The target is the HPt (histidine-containing phosphotransfer) domain-containing protein from Marinomonas.

Target sequence: MQDFDIVDYGNRLGNNKMLMTLVAKEFLTEGAGLVEQIMAQAAADDWNAVARTAHRIKGASAEVSGLAMSATAQQLEVVLEKQDIDAAKQVLEQLQKDYVALASALSNSAF

Starting nanobody sequence: QVQLVESGGGLVQAGDSLRLSCAASGRTSSTIAAGWFRQALGKEREFVAVIYWDSGRAYYTDSVKGRFTISRDNAKNTVYLQMNSLKPEDTAVYYCARLGPNSDGGDDPLEDFDYWGQGTQVTVSS

A model of the two together, with the target as the first chain:
């Protein structure tokens, strides 16, 4: 699963450089906050909140064609539906890695 | 061919609200996004808000976040801009525009928008 699909991103945004830059900037701010939030929720054992935040992360990462991060966020929703907390902790660790890779790819992209 | 017609502009006082409408006619099967731009006297045309047609996701320039809301009505082929808490610096001619099929992207992002309305004047007095 790709960290960032720049071709898909451009196609969905009409290859408009202003909008691609704007949407990426919004994700870099929002995504950092969401990852910090979901990790704090997990540390507090608030797994209902973790599931709600995972849903937001799935949408936010999909908006920037962050395919790996979006798939990992969806997997987190699935394991929490099964109430598998041990699996959820492993998926959360992967989600952090996916965010770092996506954020790096977006920051290094020339639109 | 698509025709865009704005309406809803006018003279209001600071703090007031206005709602702009942009009705599209003609074939619209290739709309990627629709948006609003504005041009104040002596300034270049600037981005205000955009809504992506399929997802419904909206994005705004920083100076209008929390005050303006863009929305669409697919059945009417119409885009709206609800402008709340208006300020004198919001005074401008407001244009709606449509982002069409994929392009290579030009140096000027405004060139990617293939259809523009005639503009509607919004004047906010203090």
């Amino acid at each position: 699963m790709q960290d960032f699909d720049i071709v898909d991103y451009g196609n969905r945004l009409g290859n408009n450089k202003m909008l691609m830059t704007l949407v990426a900037k919004e994700f870099l701010t929002e995504g950092a906050g969401l990852v910090e939030q979901i990790m704090a929720q997990a540390a507090a054992d608030d797994w209902n909140a973790v599931a709600r935040t995972a849903h937001r992360i799935k949408g936010a990462s999909a908006e920037v064609s962050g395919l790996a991060m979006s798939a990992t966020a969806q997997q987190l929703e699935v394991v929490l539906e099964k109430q598998d907390i041990d699996a959820a902790k492993q998926v959360l660790e992967q989600l952090q890695k996916d965010y770092v890779a996506l954020a790096s790819a977006l920051s290094n992209s020339a639109f | 061919q698509v025709q865009l017609v704005e309406s809803g502009g006018g003279l209001v006082q600071a703090g007031d609200s206005l709602r702009l409408s942009c009705a599209a006619s003609g074939r619209t099967s290739s709309t990627i996004a629709a948006g609003w731009f504005r041009q104040a006297l002596g300034k270049e045309r600037e981005f205000v808000a955009v809504i992506y047609w399929d997802s419904g996701r909206a994005y705004y320039t920083d100076s209008v976040k929390g005050r303006f809301t863009i929305s669409r009505d697919n059945a009417k082929n119409t885009v709206y801009l609800q402008m709340n808490s208006l300020k004198p610096e919001d005074t401008a001619v407001y244009y709606c525009a449509r982002l069409g099929p994929n392009s290579d992207g030009g140096d000027d992002p405004l060139e990617d928008f293939d259809y523009w309305g005639q503009g509607t004047q919004v004047t906010v007095s203090s």

The structures, and each verdict on whether binding rises, falls or holds, are computed rather than measured.

The first mutant combines Ile32Ala in CDR1 with Ser103Gly in CDR3. Ile32 grazes the target's Arg12, Leu13 and Gly14, and the Ser103 backbone hydrogen-bonds to target Asn15. The predicted outcome for engagement of the target is a loss, so we keep the starting design. Gly103 bonds to the backbone of target Gly14, and binder Tyr52 to that of target Leu13, but Ala32 makes no lasting contact. The shorter side chain or a floppier CDR3 may outweigh those new bonds.

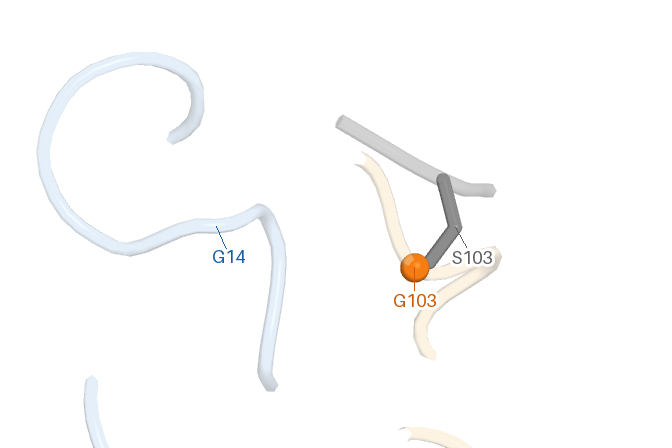
Ser103Gly beside target Gly14, with the old side chain in gray, the new in orange and target residues in blue. Only one of the repeated predictions is pictured each time, with dashes for its possible hydrogen bonds; the description keeps to bonds found in a majority of the models.

Next come Tyr59Pro in CDR2, and Leu99Ile and Asn102Met in CDR3. Tyr59 lies against the target's Leu22, Val23 and Glu26 and hydrogen-bonds to its Glu63, while the other two brush the region around target Gly14. Where these substitutions are made, predicted affinity drops steeply. No reliable complex emerges, though proline removes both ring and hydroxyl and could distort the strand.

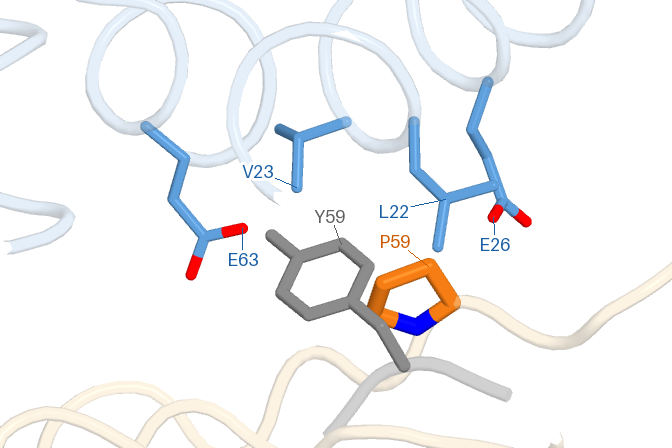
Tyr59Pro with target Leu22, Val23, Glu26 and Glu63.

Asn102Asp and Asp112Ile both alter CDR3, where Asn102 skims target Gly14 and Asp112 hydrogen-bonds to target Asn16. Carrying them, the binder forms a modelled interaction far weaker than that of the starting design. Its placement is too uncertain to assign a cause.

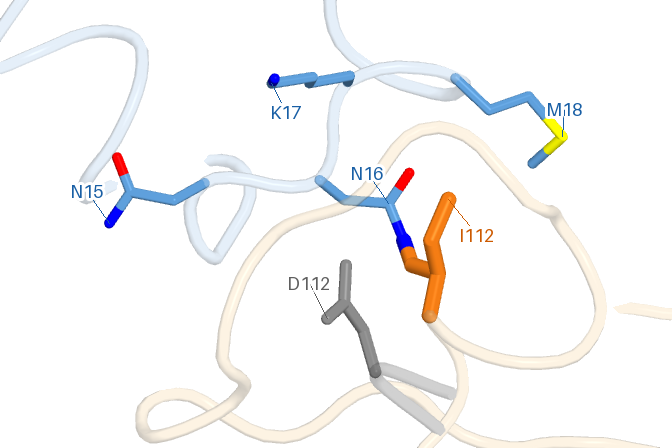
Asp112Ile with target Asn15, Asn16, Lys17 and Met18.

Tyr52Phe changes a CDR2 residue resting on target Leu13, and Leu99Arg one that lightly meets the target's Leu13, Gly14, Asn16 and Leu19. With both introduced, expected affinity falls sharply, and the starting design stands. There is no trustworthy structure, but a charge beside those two leucines could be costly to bury.

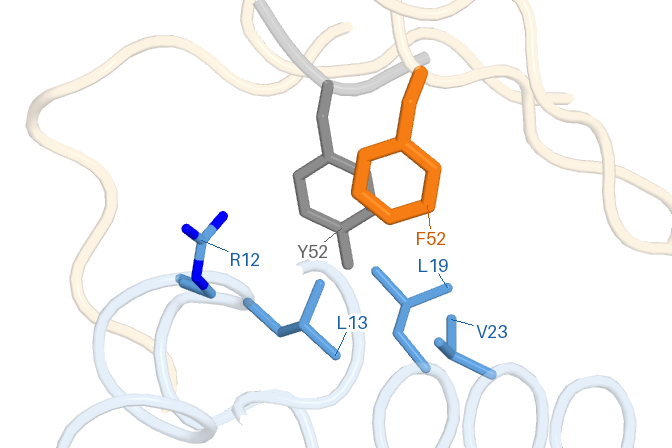
Tyr52Phe with target Arg12, Leu13, Leu19 and Val23.

Arg57Leu in CDR2 comes with Asp104Gly in CDR3. Arg57 forms a salt bridge with target Glu63, and Asp104 has no stable partner. The computed outcome is an improvement, making this the best design so far. Leu57 still leans on Glu63 and Gly104 edges up to target Gly14 and Asn15. Binder Tyr52 and Gly105 gain hydrogen bonds to the backbones of target Leu13 and Asn15, respectively. Glycine may let CDR3 settle closer, though the two effects cannot be separated.

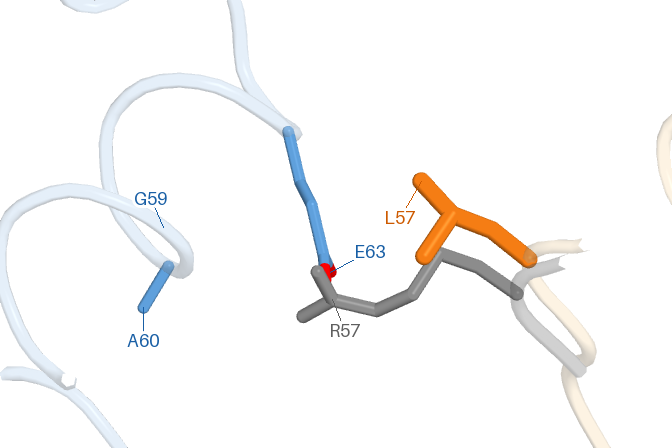
Arg57Leu with target Gly59, Ala60 and Glu63.

On that background come Tyr52Pro and, in CDR3, Asp107Glu. Tyr52 holds target Leu13 through packing and a hydrogen bond, and Asp107 pairs with target Lys17. Here predicted affinity is roughly preserved, and neither substitution is kept. Both new residues make only faint contact, but binder Ile32 settles on Leu13 and binder Asp54 forms a salt bridge with target Arg12, which may compensate.

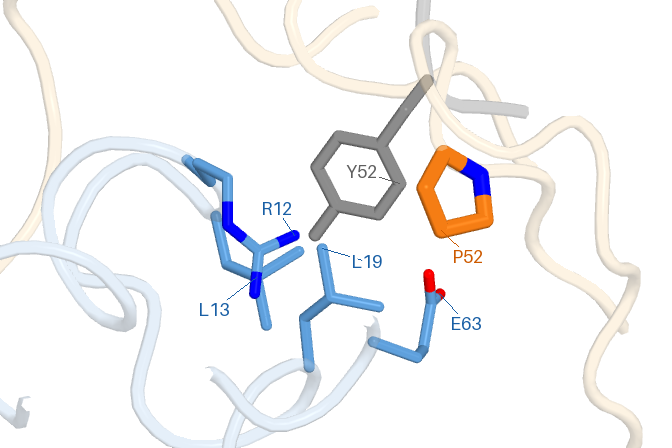
Tyr52Pro with target Arg12, Leu13, Leu19 and Glu63.

The next mutant pairs Val50Pro in CDR2 with Pro109Tyr in CDR3. Val50 sits on target Leu19, while Pro109 sits on target Met18 and bonds through its backbone to target Asn16. The modelled interaction is far weaker than that of the best design so far. Both positions keep their partners, but binder Phe47 leaves Leu19 and binder Tyr52 loses its hydrogen bond. Those losses were tolerated in the previous mutant, so I suspect the backbone effects of adding one proline and removing another.

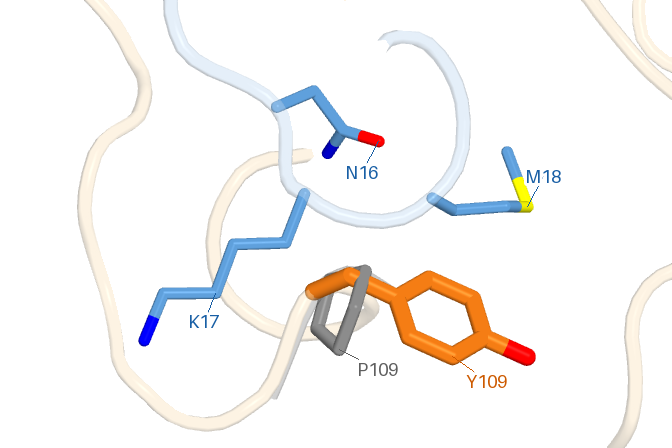
Pro109Tyr with target Asn16, Lys17 and Met18.

Leu57Val shortens the residue against target Glu63, and Phe113His replaces a CDR3 ring that grazes target Asn16 and Leu19. With these introduced, computed affinity plunges, and both are dropped. No dependable model shows why, although histidine may support the base of CDR3 less well.

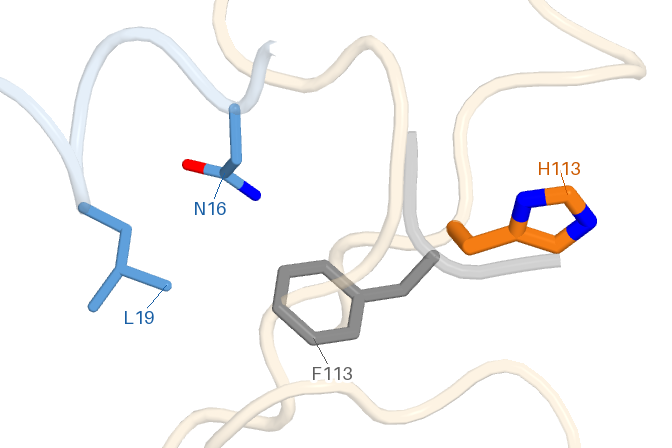
Phe113His with target Asn16 and Leu19.

Now take Tyr52Leu, Leu57Arg and Asp112Gly, whose old residues contact the target's Leu13, Glu63 and Asn16, respectively. The predicted result is better engagement, and all three are carried forward. Leu52 reaches target Leu13, Leu19 and Glu63, and the restored Arg57 forms salt bridges with target Glu30 and Glu63. Binder Ile32 closes onto Leu13, and binder Ser55 takes over from Tyr59 in hydrogen-bonding to Glu63. Gly112 makes no steady contact, so the aspartate's bond is dispensable here. Plausibly leucine fits the hydrophobic patch and seats CDR2 better against the glutamates.

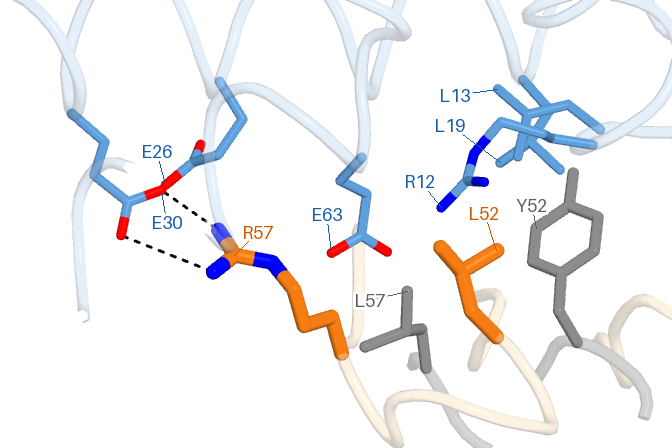
Tyr52Leu and Leu57Arg with target Arg12, Leu13, Leu19, Glu26, Glu30 and Glu63.

Val50Trp and Arg57Lys arrive with Glu111Lys in CDR3. Val50 touches target Leu19, Arg57 spans the two target glutamates, and the Glu111 backbone bonds to target Asn16. Where these are made, expected affinity drops a long way. Trp50 meets target Met18 and Leu19, Lys57 keeps only target Glu30, and Lys111 disengages. Binder Asn102 also loses the hydrogen bonds it has by now formed with target Gly14 and Asn15. The bulky indole or the charge reversal may displace CDR3.

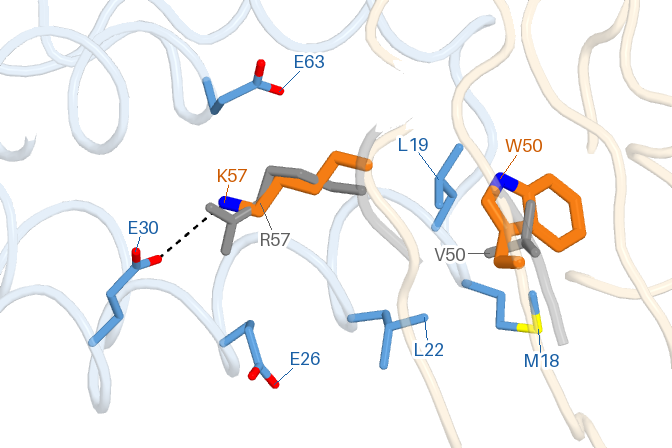
Arg57Lys and Val50Trp with target Met18, Leu19, Leu22, Glu26, Glu30 and Glu63.

Ile32Pro and Pro109Tyr replace the residues lying on target Leu13 and Met18, respectively. Carrying them, the binder is predicted to interact much more weakly than the best design so far. Tyr109 retains the old contacts, but Pro32 only skims target Arg12, and binder Asn102 loses its bonds. Both mutants containing Tyr109 fare badly, which suggests that Pro109 shapes CDR3, though neither isolates it.

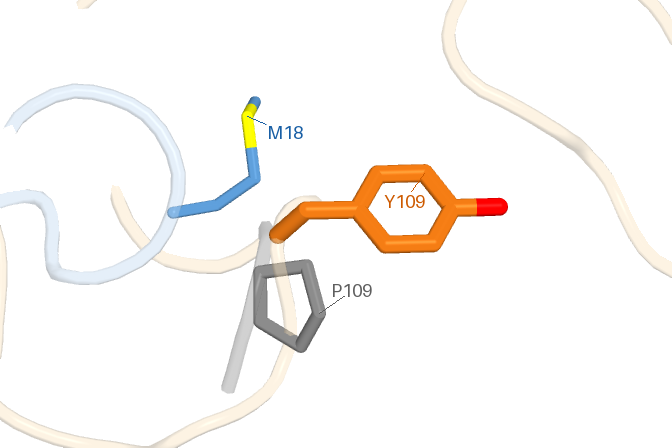
Pro109Tyr with target Met18.

Ile32Trp enlarges the residue on target Leu13, while Tyr59Gly removes the ring lying along target Leu22, Val23 and Glu26. With this pair introduced, modelled affinity falls heavily. Trp32 merely brushes target Asn11 and Arg12, Gly59 scarcely reaches Leu22, and the bonds from binder Asn102 break again. Lost hydrophobic packing at both sites is the likely cause.

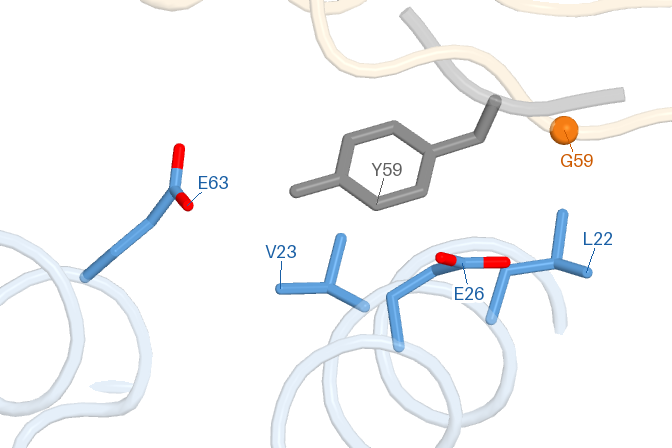
Tyr59Gly with target Leu22, Val23, Glu26 and Glu63.

Ala34Ser in CDR1 accompanies Phe113Tyr. Ala34 has no steady target contact, and Phe113 just reaches target Asn16. The computed outcome is a gain, and this becomes the best design so far. The contacts do not explain it: neither residue finds a new partner, and binder Val50 and Leu99 ease off target Leu19 and Asn16. The added hydroxyls might stabilize the binder's own loops.

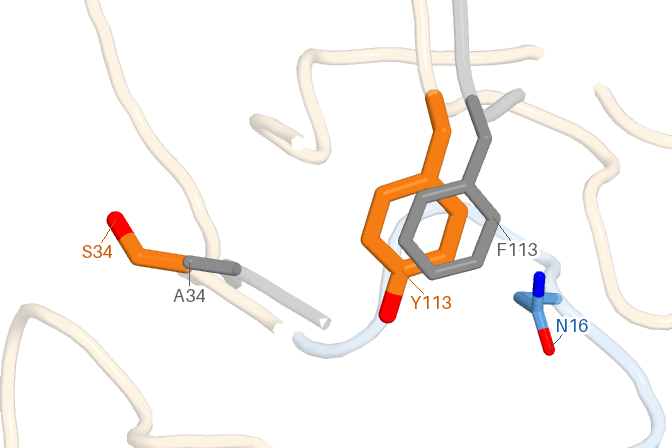
Phe113Tyr and Ala34Ser with target Asn16.

Ser103Asn and Leu110Pro change CDR3 residues in glancing contact with target Asn15 and Asn16, respectively. Where they are made, predicted affinity declines. Neither new residue holds the target, and although packing on target Leu19 returns, binder Leu52 leaves target Glu63 and binder Asn102 loses its hydrogen bonds. An altered CDR3 conformation would account for this.

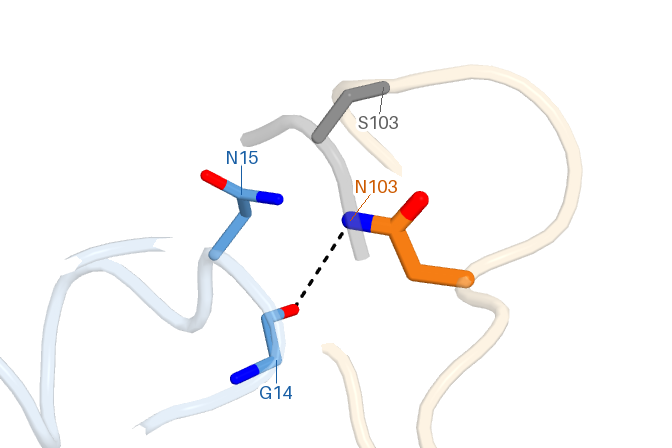
Ser103Asn with target Gly14 and Asn15, the old binder superimposed on the new pose.

Then come Leu52Gln and Asn102Lys. Leu52 rests against target Leu13 and Glu63, and Asn102 bonds to target Gly14 and Asn15. This mutant's expected interaction is far weaker than that of the best design so far. Gln52 only grazes target Leu13 and Val23, and Lys102 has no stable partner. Glutamine is probably too polar for the patch, and lysine seems a poor replacement for the amide.

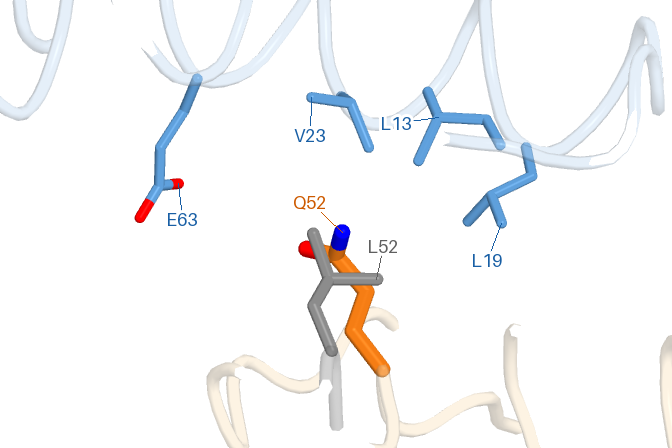
Leu52Gln with target Leu13, Leu19, Val23 and Glu63.

Arg57Asn is paired with Leu110Met. Arg57 now forms a salt bridge with target Glu30 and leans on target Glu63, while Leu110 brushes target Asn16. With both introduced, computed affinity holds about steady, and neither is adopted. Met110 remains peripheral, while Asn57 and binder Tyr59 hydrogen-bond to Glu63, perhaps offsetting the lost salt bridge.

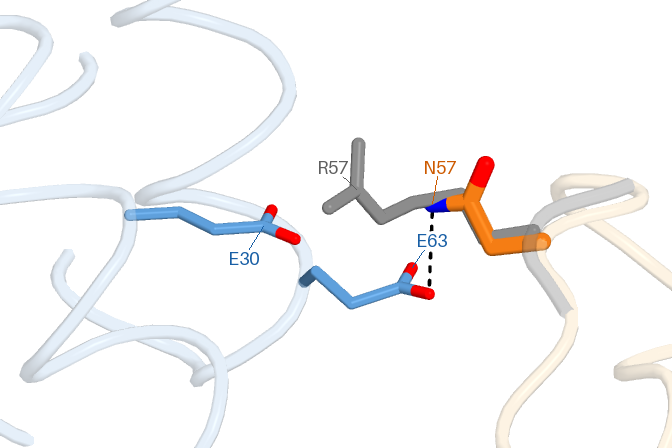
Arg57Asn with target Glu30 and Glu63.

Asn102Gln lengthens the residue bonded to target Gly14 and Asn15, and Gly104Ala adds a methyl to one that skims Asn15. The predicted outcome is essentially no change, so the best design so far stays. Gln102 reproduces both hydrogen bonds and Ala104 stays at the margin, suggesting that the amide matters more than its exact reach.

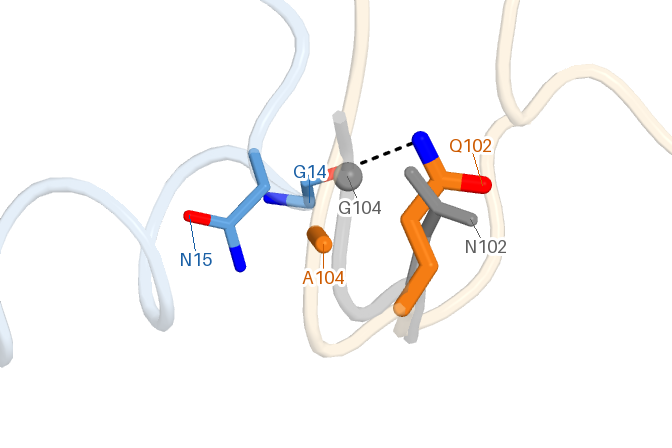
Asn102Gln and Gly104Ala with target Gly14 and Asn15.

The best design overall carries Ala34Ser, Tyr52Leu, Asp104Gly, Asp112Gly and Phe113Tyr, with position 57 back at arginine. Its interface is modelled with confidence, and it is predicted to bind far better than the starting nanobody.

Final sequence: QVQLVESGGGLVQAGDSLRLSCAASGRTSSTIASGWFRQALGKEREFVAVILWDSGRAYYTDSVKGRFTISRDNAKNTVYLQMNSLKPEDTAVYYCARLGPNSGGGDDPLEGYDYWGQGTQVTVSS

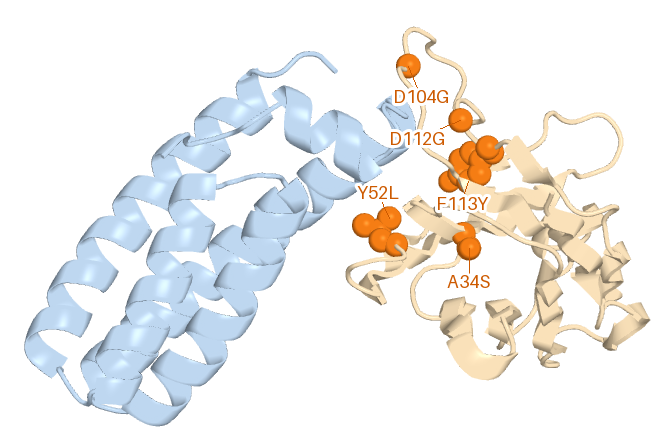
The final complex, with the target in pale blue, the binder in pale orange and side chains that differ from the start as orange spheres.

The predictions favor a binder that covers the target's hydrophobic helical surface: Ile32 and a compact nonpolar residue such as Leu52 on target Leu13, framework Phe47 and Pro109 on target Met18, and the Tyr59 ring along target Leu22 and Val23. Around this they favor complementary polar groups, with binder Ser55, Arg57 and Lys65 facing target Glu63, Glu30 and Glu26, and binder Asp107 facing target Lys17. Position 57 need not be charged, since asparagine serves about as well.

The target's Gly14 to Asn16 loop is held largely through backbone hydrogen bonds involving binder positions 102, 109 and 111, so CDR3 shape appears important. The favored designs have an amide at 102, small residues at 104 and 112, and Tyr113 together with Ser34. Because substitutions always came in groups, individual blame is tentative, but the predictions argue against replacing Ile32, Val50, Tyr59 or Pro109, putting glutamine at 52, or adding positive charge at 99, 102 or 111.